The binder, an antibody Fv, covers a surface of Diphthamide biosynthesis protein 3 from Trypanosomatidae that takes in an acidic helix, nearby strands and part of the C-terminal stretch. Charged and hydrophobic side chains lie close together here.

Target sequence: MEEFHYEEVQLSEMTLEDGVLRFPCPCGDLFELLLEDFISGSDVAQCPTCSLTIKVLFSKEEKNHFLALNTVGDVCAAAA

Starting design: VH: QITLKESGPTLVKPTQTLTLTCTVSGFSLTDYAVHWIRQPPGKALEWLGVIYEDDFKKVNAAFMSRLTITKDNSKNQVVLTMNNMDPVDTATYYCARYDKPRRSLDYWGQGTLVTVSS VL: DIQMTQSPSSLSASVGDRVTITCKASQDIRYALAWYQQKPGKAPKLLIYDASNRFTGVPDRFSGSGYGTDFTFTISSLQPEDIATYFCQQIFRAPFTFGQGTKLEIK

A model of the two together, with the target as the first chain:
Amino acid sequence: MEEFHYEEVQLSEMTLEDGVLRFPCPCGDLFELLLEDFISGSDVAQCPTCSLTIKVLFSKEEKNHFLALNTVGDVCAAAA
Amino acid sequence: QITLKESGPTLVKPTQTLTLTCTVSGFSLTDYAVHWIRQPPGKALEWLGVIYEDDFKKVNAAFMSRLTITKDNSKNQVVLTMNNMDPVDTATYYCARYDKPRRSLDYWGQGTLVTVSS
Amino acid sequence: DIQMTQSPSSLSASVGDRVTITCKASQDIRYALAWYQQKPGKAPKLLIYDASNRFTGVPDRFSGSGYGTDFTFTISSLQPEDIATYFCQQIFRAPFTFGQGTKLEIK
């Protein structure tokens, strides 16, 4: 069965707050993707109120840049 | 079939560097993150750090000056290096696999006790 | 850092008893919480993930509930093989901290 998403959304259009990426849902709630899930490789945000999902679009470079800017407070970088 | 096994020295002197290797089997390090956790004898578990599938890393701030995590996907090995060991670092050290769908550490190694003593 | 406060620190109960352990997070972690069982000299084993879901092969007597900051782990009918230390872990934000543990003994 083909996976269906309400919309495809650029990472730059998502709002990050308190460890959660969000985007407005047509039902009046928010699509949510936990930052830890995004770091771990998820690209799907789900609305907790309805069954809709969105796919978050990004390149590897965009993800790396986003994480560098937005996880400084949570990440103590350790050089190999 | 899924296993993780910690190996390395069991006795380390103060100021020395500890190197532990986690050897994994039954899964690929390109598909799963691996965490390091330690447990001093009779005490609570302490999270040390994680290395993700794509080599992104997080290290507990309490250890960031002396702890490094690396891996070699082709050898199925994750390596913990901790500098300047002290007797308070005496603990059992575990590596564990992170399962994304379940947001949890689903398989753990047996652990290795590292004693730091003169 | 998110602190995980677990209670009680130790507990003694009889076979067949209902046992309840709580875990409180210092911040909202939604349901990003796991429960583990650790027997003496052994590595921890996963029991519950996402606050309430049993891991594969975990007996029905183990359950969990909660959302946000207050979480509960229950053994509905204690068995002799359940002697262990139980602990929670939040997986919402690194450092992925553990509770202090609850040592469970049978009378």

All structures and binding outcomes here are computed, and only experiments could confirm them. Binder residues are marked heavy or light, and numbering runs sequentially along each chain. A mutant that scores above the running best is predicted to bind better and replaces it.

Heavy V59, in CDR-H2, only grazes target C76. How does heavy V59Y fare?

It scores below the starting design, which remains the running best. The mutant cannot be placed reliably on the target, so its contacts offer no explanation.

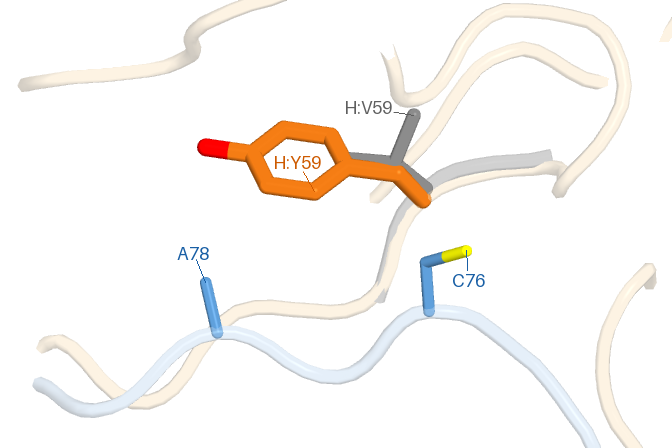
Heavy V59Y is shown with target C76 and A78, the old side chain in gray, the new one in orange and target residues in blue. Dashes in these pictures mark polar contacts in a single prediction; the discussion ignores those that don't recur across predictions.

Heavy Y52, in CDR-H2, hydrogen-bonds to target E36 and rests against I39. What does heavy Y52H do?

This mutant scores below the running best, and its binding geometry is uncertain. The shorter histidine may be unable to supply both the hydrogen bond and the hydrophobic contact.

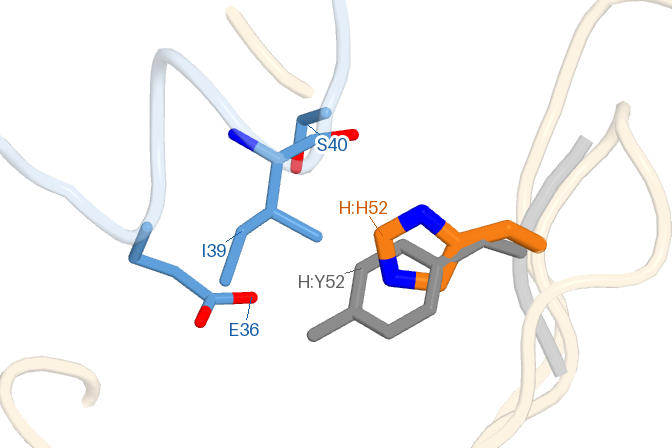
Heavy Y52H, overlaid on the earlier design's pose, is shown with target E36, I39 and S40.

Light A32, in CDR-L1, has no consistent contact with the target. Does light A32V matter?

It scores above the running best and is carried forward. The valine brushes target L34, so a little extra hydrophobic bulk may fill space at the interface, though this faint contact is thin evidence.

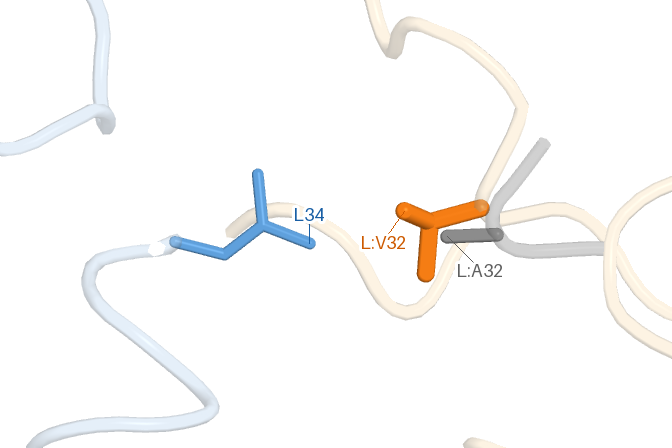
Light A32V is shown with target L34.

Light F92, in CDR-L3, lies against target D18, G19 and V20. What follows from light F92S?

The result scores far below the running best, with no dependable model of the complex. A small, polar serine probably cannot cover the patch that the aromatic ring does.

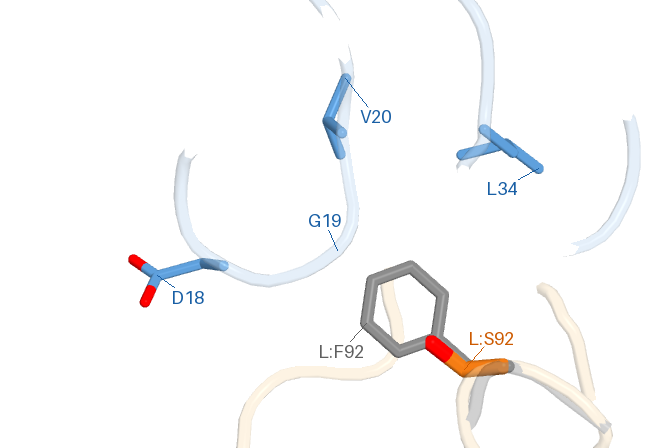
Light F92S, overlaid on the earlier design's pose, appears with target D18, G19, V20 and L34.

Light R30, in CDR-L1, forms a salt bridge with target E32 but sits near the positive charge of target R22. Where does light R30Y land?

It lands below the running best. Tyrosine packs against target V20 and hydrogen-bonds to R22, but the salt bridge is gone. That charge pair seems to be worth more than the new contacts and the relief from repulsion.

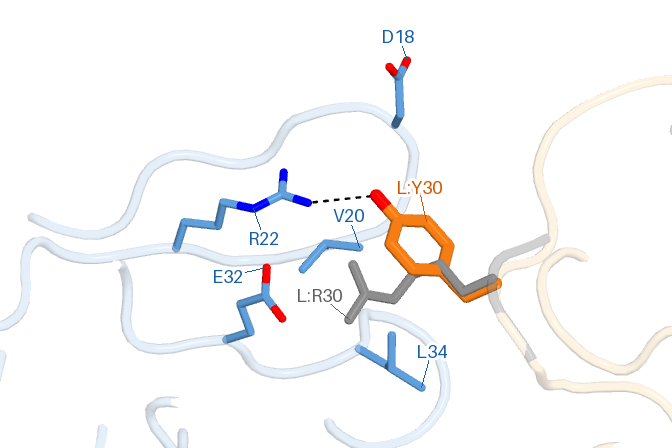
Light R30Y is shown with target D18, V20, R22, E32 and L34.

Heavy R103, in CDR-H3, leans on target L34 and forms a salt bridge with D37. How does heavy R103K compare?

It scores far below the running best and yields no reliable placement. Lysine keeps the positive charge, which suggests that arginine's reach and its flat, hydrogen-bonding guanidinium group are what count.

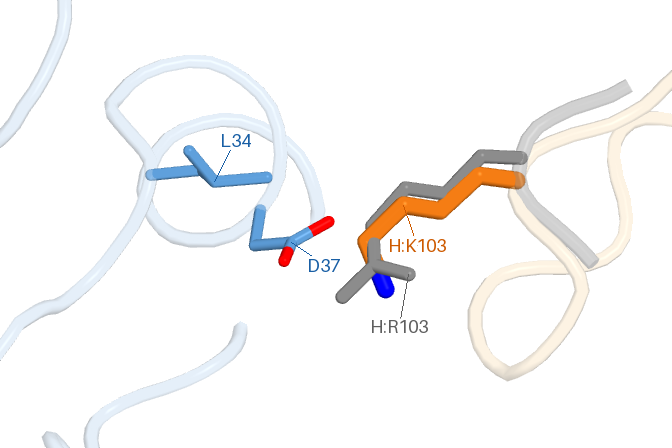
Heavy R103K appears with target L34 and D37.

Heavy K58, in CDR-H2, makes a salt bridge with target E36 and contacts V75. What is the effect of heavy K58L?

The mutant scores above the running best, so the change joins light A32V. Leucine settles against target A77, and heavy Y52 now packs against target E36, while light A94 loses its packing with target V75. Hydrophobic contact with the C-terminal strand may be worth more here than a salt bridge, whose charges must shed water to pair.

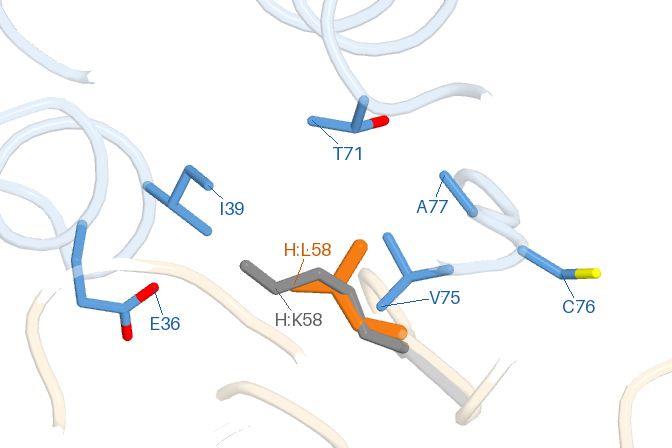
Heavy K58L is shown with target E36, I39, T71, V75, C76 and A77.

Light F96, in CDR-L3, sits against target E36. What happens with light F96Y?

It scores below the running best. Tyrosine keeps the contact and adds a hydrogen bond to target E36. Light I91 gains packing with target E36 and light A94 with target V75, but heavy Y52 loses its packing with target E36. That loss, or the cost of burying a hydroxyl, may outweigh the gains.

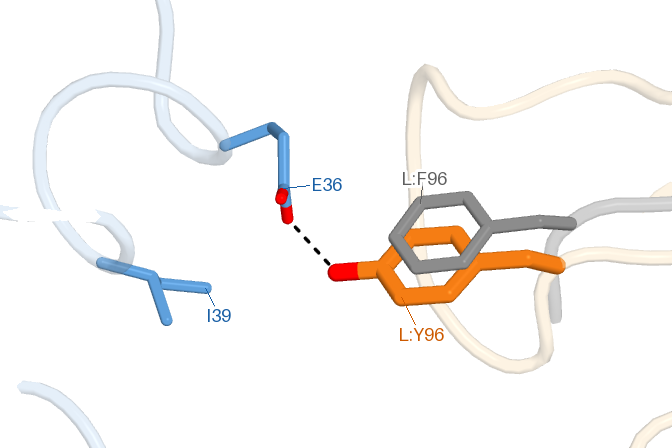
Light F96Y appears with target E36 and I39.

Heavy F56, in CDR-H2, nestles among target I39, L67, A77 and A78. How does heavy F56S score?

It falls far below the running best. Serine only skims target N64, A78 and A80, although light A94 regains packing with target V75. The ring probably serves as a hydrophobic anchor between the target's helices and its C-terminal strand.

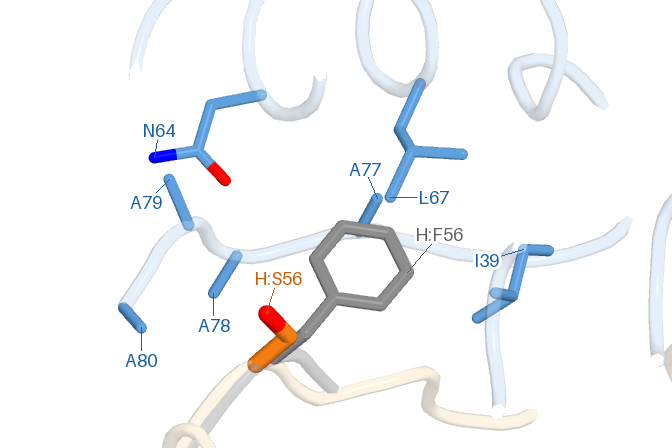
Heavy F56S is shown with target I39, N64, L67 and A77 through A80.

Heavy V59 now shares a backbone-to-backbone hydrogen bond with target C76. What does heavy V59Y do in this background?

This time it scores about level with the running best and is not kept. Tyrosine preserves the backbone bond and adds packing against target C76. The same change scored below the starting design, so its effect appears to depend on the surrounding interface.

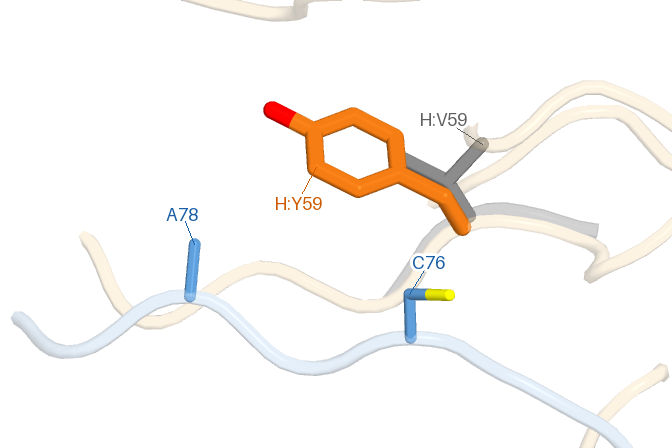
Heavy V59Y appears with target C76 and A78.

Light F96 still presses against the acidic target E36. What comes of light F96R?

The mutant scores below the running best. Arginine forms a salt bridge with target E36, heavy Y98 gains a hydrogen bond to the same residue, and light R93 gains one to the backbone of target D18. As with tyrosine, however, heavy Y52 stops packing against target E36. Both polar replacements may disturb an arrangement that phenylalanine supports.

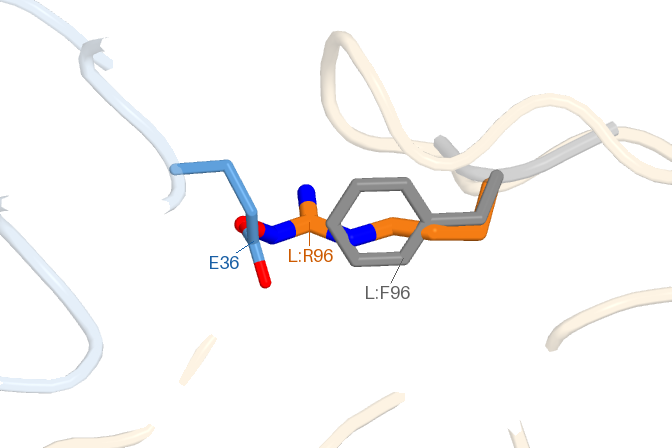
Light F96R is shown with target E36.

Light A94, in CDR-L3, makes glancing contact with target D74 and V75. Does light A94G make a difference?

The two designs score about the same, and the running best stands. Glycine grazes the same residues, suggesting that the methyl group contributes little.

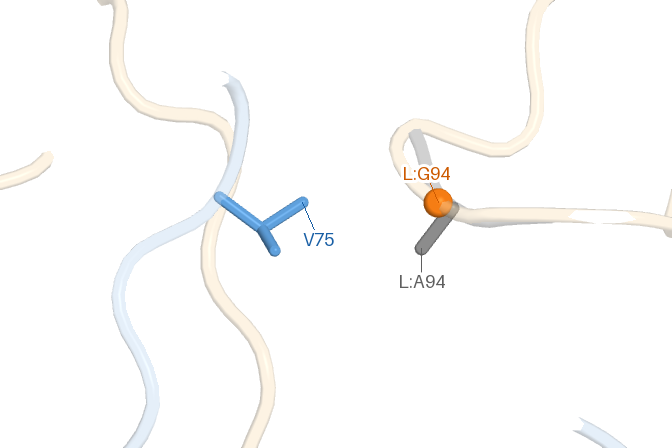
Light A94G appears with target V75.

Heavy V59 remains hydrogen-bonded, backbone to backbone, to target C76. Where does heavy V59I rank?

It roughly ties with the running best, so valine stays. The bond persists, as it does with tyrosine, which fits a contact that depends little on the side chain in this background.

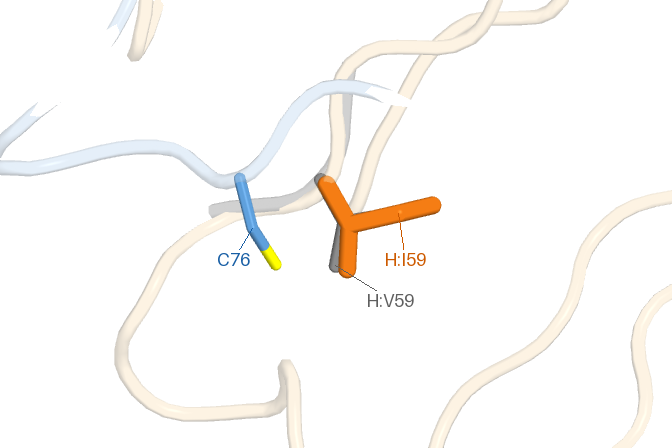
Heavy V59I is shown with target C76.

Heavy A33, in CDR-H1, makes no lasting contact with the target. What does heavy A33N bring?

It scores above the running best and is kept alongside light A32V and heavy K58L. Asparagine hydrogen-bonds to target S40. The gain probably comes from reaching a polar partner without giving up an existing contact.

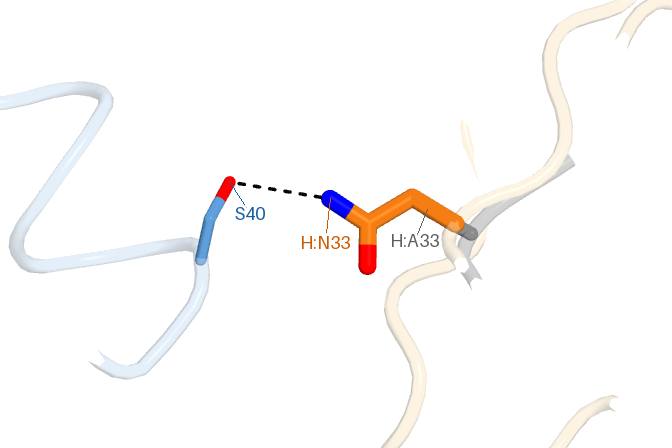
Heavy A33N appears with target S40.

Heavy E53, in CDR-H2, just brushes target S40. How does heavy E53T turn out?

It scores on a par with the running best and is not carried forward. Threonine makes no consistent target contact, so the glutamate's faint touch seems dispensable.

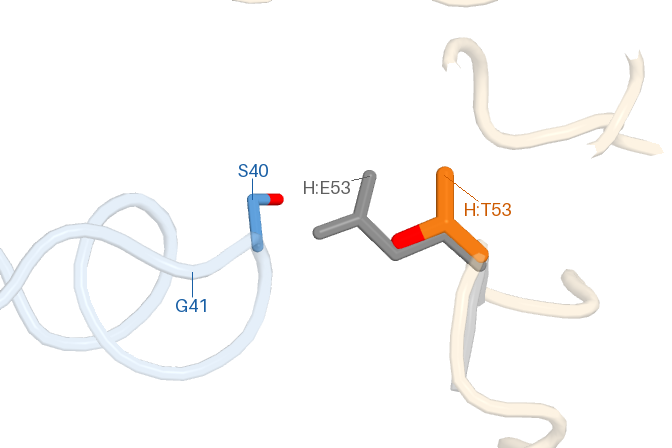
Heavy E53T is shown with target S40 and G41.

The best design overall is light A32V + heavy K58L + heavy A33N. It scores far above the starting design, and its interface is predicted with moderate confidence.

Final design: VH: QITLKESGPTLVKPTQTLTLTCTVSGFSLTDYNVHWIRQPPGKALEWLGVIYEDDFKLVNAAFMSRLTITKDNSKNQVVLTMNNMDPVDTATYYCARYDKPRRSLDYWGQGTLVTVSS VL: DIQMTQSPSSLSASVGDRVTITCKASQDIRYVLAWYQQKPGKAPKLLIYDASNRFTGVPDRFSGSGYGTDFTFTISSLQPEDIATYFCQQIFRAPFTFGQGTKLEIK

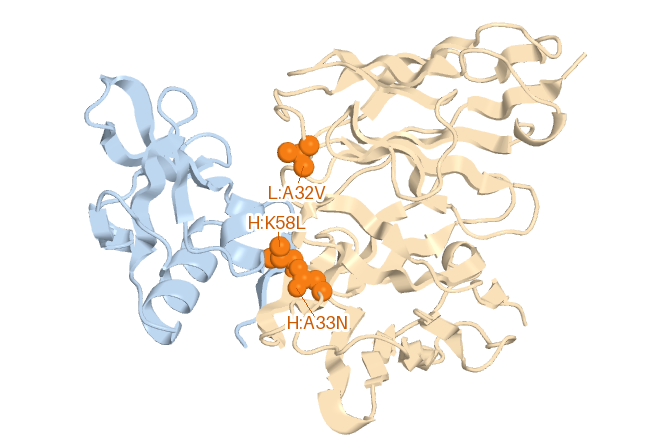
The whole final complex is shown with the target in pale blue, the binder in pale orange and the side chains that differ from the start as orange spheres.

Against this target, the predictions most strongly favor keeping three side chains: an aromatic ring at heavy 56 among target I39, L67 and the C-terminal alanines, another at light 92 over target D18 to V20, and arginine at heavy 103 against target L34 and D37. They also favor arginine at light 30 for target E32, with tyrosine at heavy 52 and phenylalanine at light 96 around target E36.

Around that core, predicted binding benefits from a hydrophobic leucine at heavy 58 against target T71 and A77, valine at light 32 near target L34, and a hydrogen-bonding asparagine at heavy 33 for target S40. Heavy 53 and light 94 tolerate the changes tried, as does heavy 59 once its backbone pairs with target C76.

The predictions disfavor shrinking the aromatic contacts, replacing either salt-bridging arginine, or putting a polar partner for target E36 at light 96. Although the surface is acidic, a positive charge appears to help only where its shape and position also fit.